Mutations in a minibinder directed at a Chryseobacterium YopX domain protein

The binder covers a surface of the Chryseobacterium YopX protein domain-containing protein where a short, largely hydrophobic helix meets strands flanked by loops bearing aromatic and acidic residues. All structures and changes in binding described here are computed from modelled interfaces, not measured.

Target sequence: MKKSDQSLYNICIASIKRKTIKPYDFKWAQFYDSDSNPKLLFQNFPIDFEKEELIICSVIIDSDNYSILTTRKLVTNNKGNIEFGNLINAKNKWYGEFKSKTDQYALGEVELVTGERLPYFIETDKASMIMIYGINTLIDITKEP

Starting binder, 78 residues: QQPRSDEELFEEIYRLVDRIQRRAGLGFSDEEVERLAREVFEELKAEGRRDASPKNLAVYASIALFRALKERRAAAAQ

Predicted complex (target, then binder):
């Protein structure tokens, strides 16, 4: 039986918290570990979300540059170009310069099962594991034979 | 074309920030909503995007609210 959206969300949030050092005073990155998940704020974005779909984490730089991870997909708006896909059997192989002390963000890439490459924003250094571990955990727990 | 005065643009942004935060149950005061609306307004002027569509304004308002929530979370964690 497939895991529920709530189960996927809980596992991903726990994984992010284990890998992210407090305080959570990051510039752009957030993970949404409260019962009051702000899904209603995301409804204004040009992105369709399913009723059961839960928001796990995001890097939001501005209205034209953001990445959002949900229990069902990864969405990236890069310079106004929106791309998205589910992460079933995806591979997260490139993280860019995610430890950079001079660049405030990096672009990682996920290879989708279709062969498409989906970029995503990483806030560098102490915030970097939010998107990296959110995506990796979701891939691991949704992997199909 | 729909030219908007600065006052009309600000009022539209204010109503959007307030409506969105109320629907989301965020509990921001009128003073906080005004501050956020001012930030969005100044950002749009600085970027030359005074003619942003209502849908785009809602994204800007939502981003301002995300930033305000981050500040609240950071303060609570101290």
């Amino acid at each position: 039986m497939k895991k529920s959206d709530q189960s996927l969300y809980n596992i991903c949030i726990a994984s992010i918290k284990r890998k992210t050092i407090k305080p959570y005073d990051f510039k752009w990155a957030q993970f949404y570990d409260s019962d009051s998940n702000p899904k209603l704020l995301f409804q204004n974005f040009p992105i369709d979300f399913e009723k059961e779909e839960l928001i796990i984490c995001s890097v939001i730089i501005d209205s034209d540059n953001y990445s959002i991870l949900t229990t069902r997909k990864l969405v990236t708006n890069n310079k106004g170009n929106i791309e998205f896909g589910n992460l079933i059997n995806a591979k997260n192989k490139w993280y860019g310069e995610f430890k950079s002390k001079t660049d405030q963000y990096a672009l990682g890439e996920v290879e989708l099962v279709t062969g498409e490459r989906l970029p995503y924003f990483i806030e560098t250094d102490k915030a970097s594991m939010i998107m990296i571990y959110g995506i990796n955990t979701l891939i691991d727990i949704t992997k199909e034979p | 074309q729909q030219p908007r005065s600065d006052e009309e643009l600000f009022e539209e942004i204010y109503r959007l920030v307030d409506r969105i935060q109320r629907r989301a149950g965020l509990g921001f005061s009128d003073e906080e909503v005004e501050r956020l609306a001012r930030e969005v307004f100044e950002e749009l002027k600085a970027e030359g995007r005074r003619d942003a569509s209502p849908k785009n304004l809602a994204v800007y308002a939502s981003i301002a609210l995300f930033r305000a929530l981050k500040e609240r979370r950071a303060a609570a964690a101290q």

The binder engages mainly through its third helix, where Val59, Ile63, Leu65 and Phe66 meet a patch that includes target Leu41, Phe42, Phe45 and Ile60. Each mutant is built on and compared with the reference, the best design so far, which is initially the starting binder.

R73S is predicted to be a strongly affinity-reducing change. Binder Arg73, late in the third helix, forms a salt bridge with target Asp33 and a hydrogen bond to the backbone of target Phe31. Serine lacks that charge and reach, but the mutant cannot be placed reliably on the target, so it is unclear whether losing these contacts causes the drop.

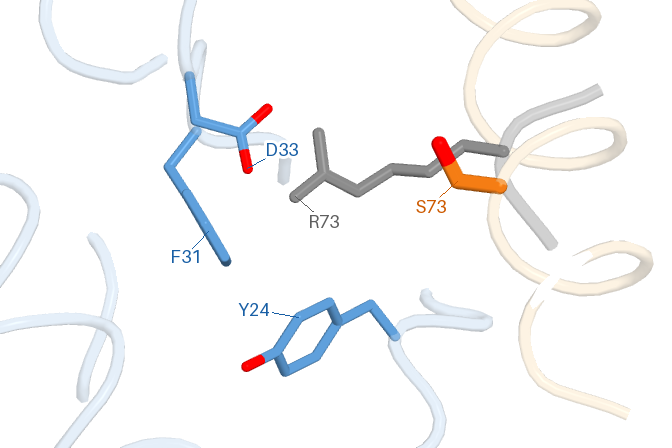
R73S beside target Tyr24, Phe31 and Asp33, with the old side chain gray, the new one orange and target residues blue. In every panel, a dashed line is a polar contact in that particular model; the text counts only contacts that most of the models share.

Following R49N+I63R+K70R, the target is expected to be bound far more weakly than by the reference. Binder loop residue Arg49 normally pairs with target Asp64, Ile63 rests against target Phe45 and Ile60, and Lys70 bonds to the target backbone at Phe26 and Lys27. No dependable complex emerges. Burying a charge at position 63 is a plausible cause, although the mutations are not separated.

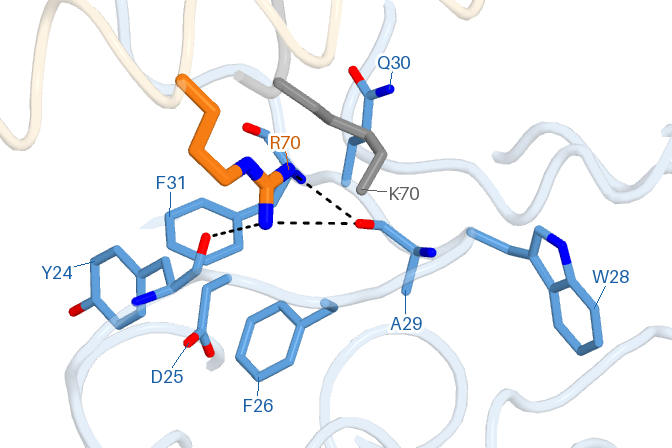
K70R among target residues including Tyr24, Phe26, Trp28 and Gln30.

If the binder undergoes F66T, its complex is predicted to form less readily. Binder Phe66 lies among target Tyr32, Pro38, Leu41, Phe42, Phe45 and Ile60. Threonine gains a hydrogen bond from its backbone to target Gln30 but gives up Tyr32, Pro38 and Phe45, suggesting that it underfills this hydrophobic pocket. Binder Leu26 also leaves target Leu41, and binder Ser62 loses its bond to target Asn44.

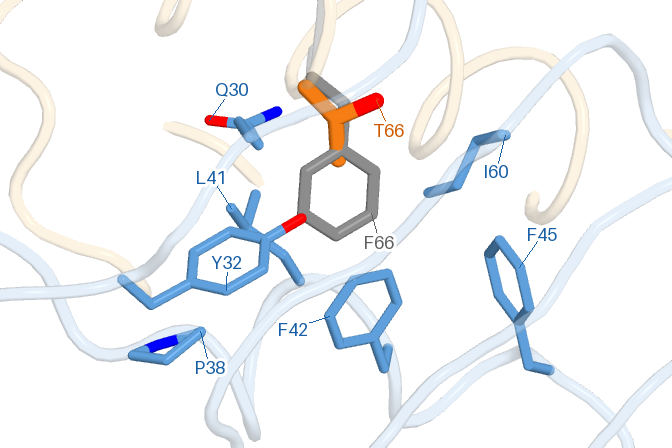
F66T with target Gln30, Tyr32, Pro38, Leu41, Phe42, Phe45 and Ile60.

Where V59Y+I63Y+F66T is made, computed affinity falls steeply. In the reference, these residues occupy successive turns of the third helix and all touch target Phe45. The mutant has no trustworthy binding geometry. Since F66T alone costs less, the bulky tyrosines probably add to the damage, perhaps by crowding the interface.

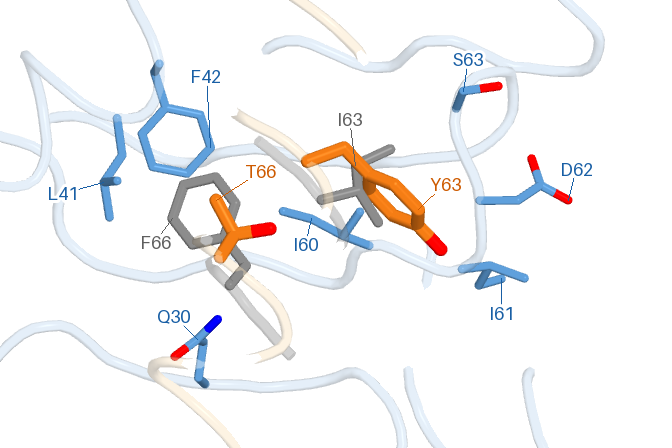
F66T and I63Y near target Gln30, Leu41, Phe42 and Ile60 to Ser63.

F66Y+K70R+R73Y leaves a much weaker binder in the prediction. The mutations add a hydroxyl to the pocket residue, enlarge the charged group that meets the target backbone, and remove the partner of target Asp33. The modelled complex is too uncertain to show which matters.

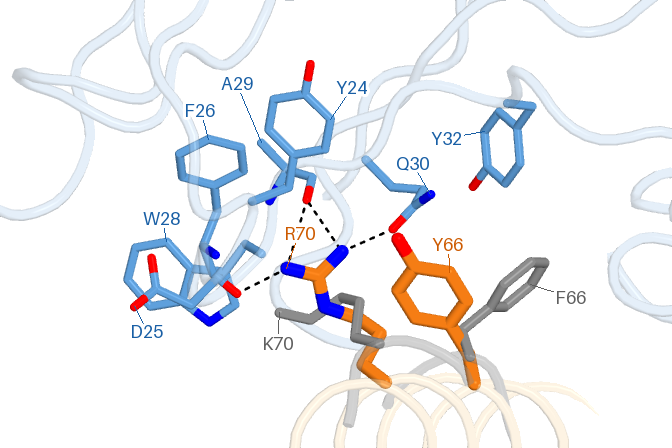
F66Y and K70R with target residues including Phe26, Trp28, Gln30 and Tyr32.

For Y60R, predicted binding is higher. Binder Tyr60, on the third helix, leans on target loop residue Ser63, whereas arginine only grazes it and binder Asn56 gains a hydrogen bond to it. A flexible cation may suit this polar loop, with target Asp62 and Asp64 nearby, but no new salt bridge appears and the benefit may be indirect. This mutant becomes the reference.

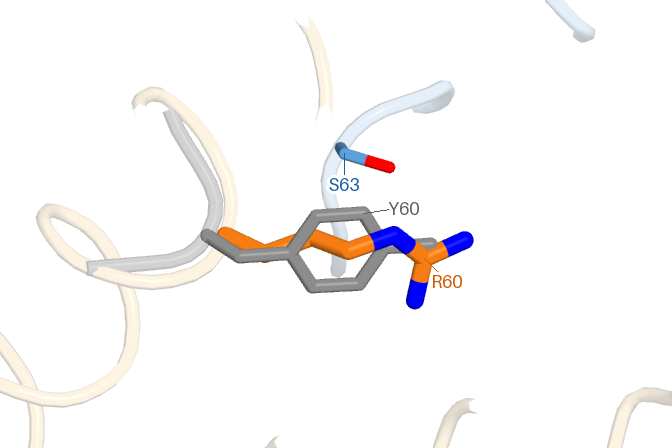
Y60R next to target Ser63.

In the modelled complex, F66L is a strongly affinity-enhancing change. Leucine keeps the reference's contacts with target Tyr32, Leu41 and Phe42, exchanges Ile60 for Phe45, and bonds through its backbone to target Gln30. Threonine makes that bond too, so the likelier explanation is a branched hydrocarbon that fills the pocket more comfortably than a rigid ring. F66L joins Y60R in the reference.

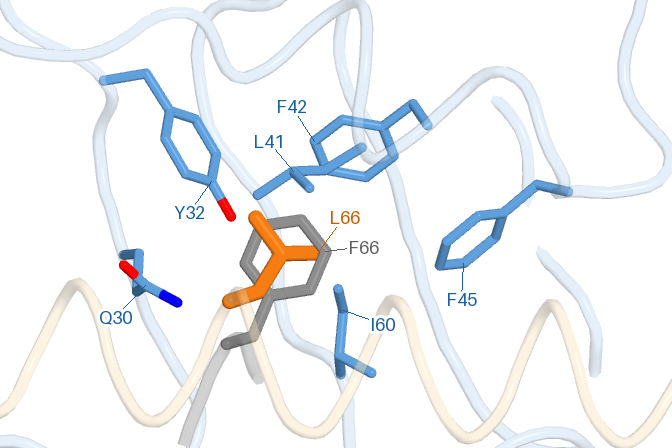
F66L amid target Gln30, Tyr32, Leu41, Phe42, Phe45 and Ile60.

Following A24V, the target is expected to be bound about as well as by the reference. Binder Ala24, on the first helix, touches target Leu40, and valine also reaches Leu41. This extra hydrophobic contact brings no evident benefit, and the mutation is not retained.

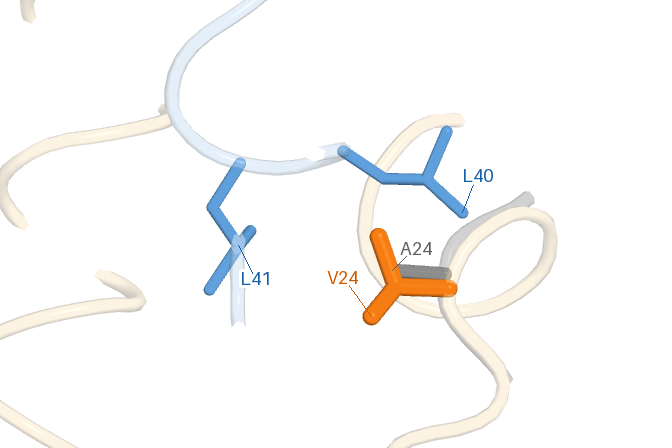
A24V beside target Leu40 and Leu41.

If the binder undergoes L66T, the complex is predicted to form far less readily. The backbone bond to target Gln30 survives, but position 66 loses target Tyr32 and Phe45, and binder Ala24 parts from target Leu40. A new contact between binder Ser62 and target Phe45 does not compensate. Threonine again appears too small and polar for the pocket.

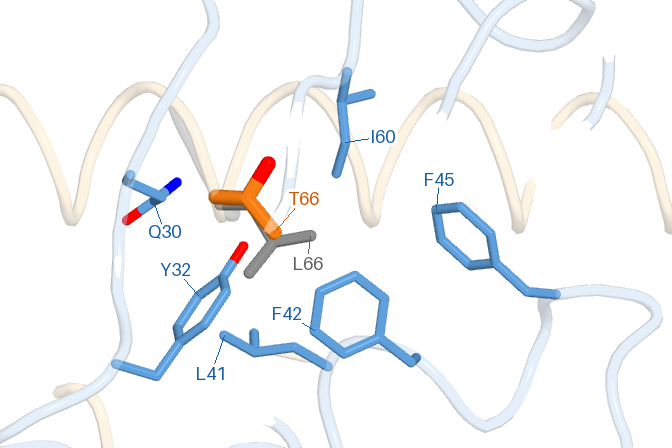
L66T with target Gln30, Tyr32, Leu41, Phe42, Phe45 and Ile60.

Where L66W is made, modelled affinity slips. Tryptophan reaches target Trp28 and Ile60 and hydrogen bonds to Gln30 and Tyr32, but abandons Leu41 and Phe45. Elsewhere, binder Leu26 loses target Leu41, and binder Ser62 and Arg73 lose their bonds to target Asn44 and Phe31, respectively. The large ring seems to gain local contacts by displacing the surrounding interface.

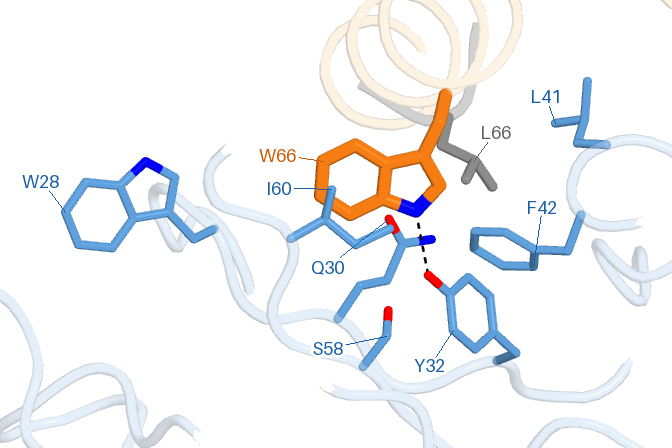
L66W among target residues including Trp28, Gln30, Tyr32, Phe42 and Ile60.

I20V+L65V+L66F yields a weaker predicted binder. Position 20, on the first helix, only skims the target with either side chain. Val65 largely withdraws from target Leu41, while Phe66 adds target Ile60 but lacks the bond to Gln30. Binder Ala24, Leu26 and Ser62 lose contacts with target Leu40 or Leu41, although new ones form with target Ala29, Asn44 and Phe45. Reversing F66L probably contributes to the decline, and the role of the valines is unresolved.

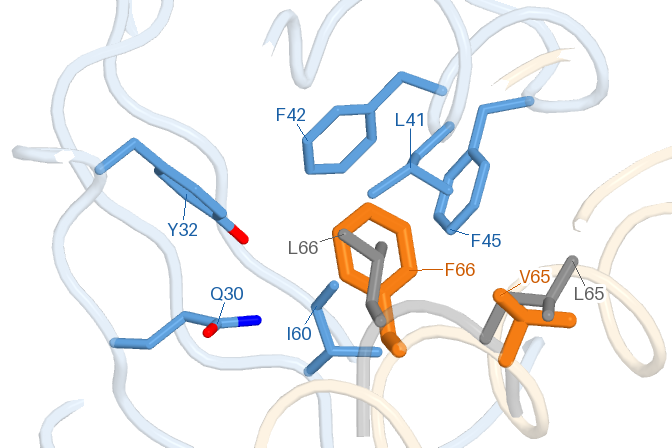
L66F and L65V near target Gln30, Tyr32, Leu41, Phe42, Phe45 and Ile60.

For L26F+I63V+R67F, computed binding is lower. Binder loop residue 26 still touches target Leu41, and Val63 keeps isoleucine's partners with less bulk. On the third helix, Phe67 trades arginine's hydrogen bond to the backbone of target Ile61 for contact with target Trp28. The lost bond or looser packing could be responsible, but neither is tested alone.

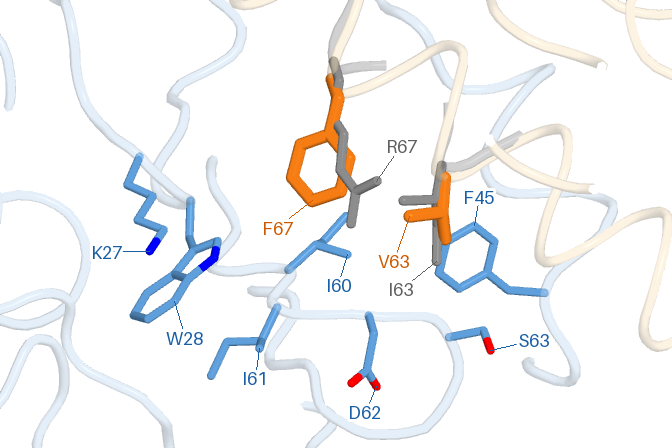
I63V and R67F with target residues including Trp28, Phe45, Ile60 and Ile61.

I63S is modelled as a change that sharply reduces affinity. Binder Ile63 sits against target Phe45, Ile60 and Ser63, whereas the replacement scarcely reaches the first two. Binder Arg67 also loses its bond to target Ile61, though binder Ser62 gains packing against target Leu41. This stretch of the target appears to need a substantial nonpolar side chain.

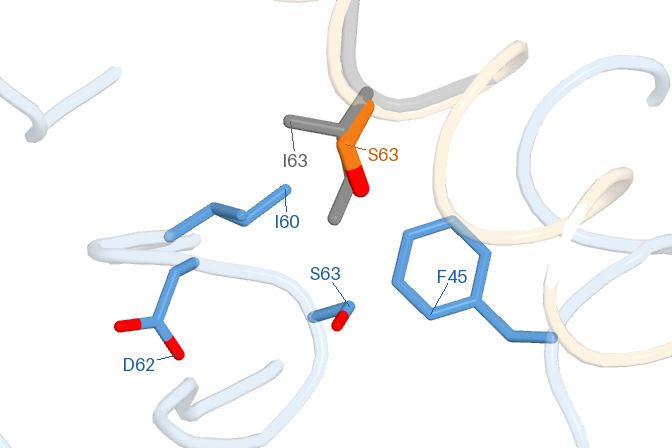
Binder mutation I63S beside target Phe45, Ile60, Asp62 and Ser63.

Following A58K+V59T+S62A, the target is expected to be bound better than by the reference. All three positions lie on the third helix. Lys58 keeps alanine's contact with target Asn44. Thr59 leaves target Ser63 but stays against Phe45 and adds a hydrogen bond to the Asn44 backbone. Ala62 replaces serine's bonds to target Leu41 and Asn44 with packing against Asn44 and Phe45, and binder Ile20 also settles against Asn44. Threonine's combination of valine-like shape and a hydroxyl may help, but credit belongs to the set, which enters the reference.

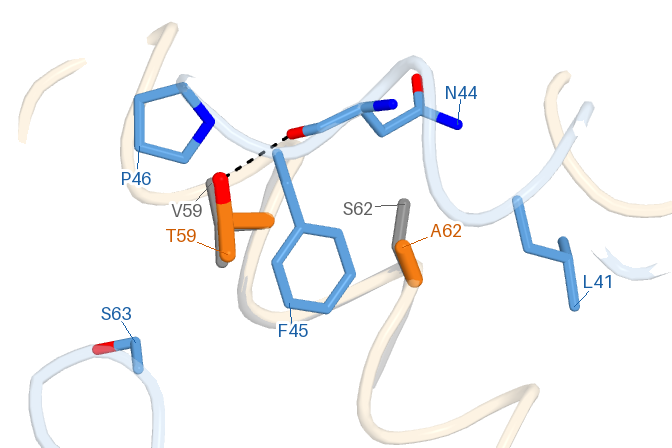
V59T and S62A with target Leu41, Asn44, Phe45, Pro46 and Ser63.

If the binder undergoes R73A, its complex is predicted to form about as readily. Alanine makes no lasting contact, giving up arginine's interactions with target Tyr24, Phe31 and Asp33. These appear dispensable in this reference, which stays unchanged. The contacts do not explain the contrast with R73S, though alanine's greater helix propensity or the altered interface elsewhere might.

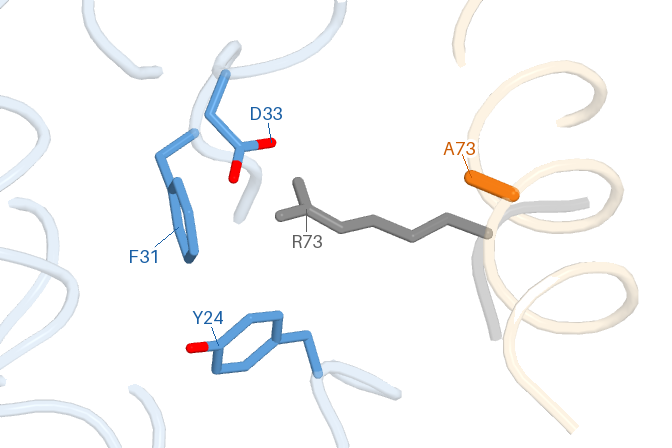
R73A near target Tyr24, Phe31 and Asp33.

Where K55E is made, computed affinity is essentially preserved. Binder position 55, early in the third helix, only brushes target Asn44 with either residue, which probably explains why reversing its charge matters little. The mutation is not kept.

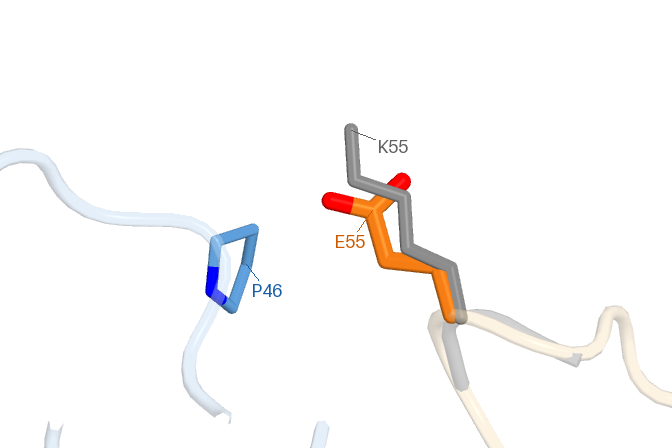
K55E beside target Pro46.

The best design is Y60R+F66L+A58K+V59T+S62A. It has a confidently modelled interface and is predicted to bind far better than the starting binder.

Final sequence: QQPRSDEELFEEIYRLVDRIQRRAGLGFSDEEVERLAREVFEELKAEGRRDASPKNLKTRAAIALLRALKERRAAAAQ

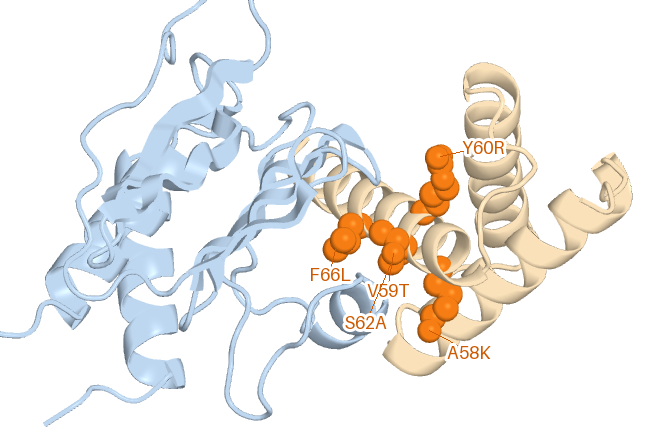
The whole final complex, with the target pale blue, the binder pale orange and side chains that differ from the start as orange spheres.

The predictions favor a helix that presents medium-sized aliphatic side chains to the target's hydrophobic patch. Binder position 66 prefers leucine against target Tyr32, Leu41, Phe42 and Phe45, over both smaller threonine and larger phenylalanine or tryptophan. Position 63 favors isoleucine against target Phe45 and Ile60. Serine there is very costly, and combinations containing arginine or tyrosine there also fare badly.

Around this core, the predictions favor binder Lys58, Thr59 and Ala62 together near target Asn44 and Phe45, and Arg60 over tyrosine beside target Ser63. Keeping binder Arg49, Leu65, Arg67 and Lys70 is prudent, although they are changed only in combinations. Positions 24 and 55 tolerate the substitutions tried, and position 73 accepts alanine in the best design despite the poor result for serine in the starting one. The main things to avoid are small polar residues in the core and added bulk that disturbs the neighboring contacts.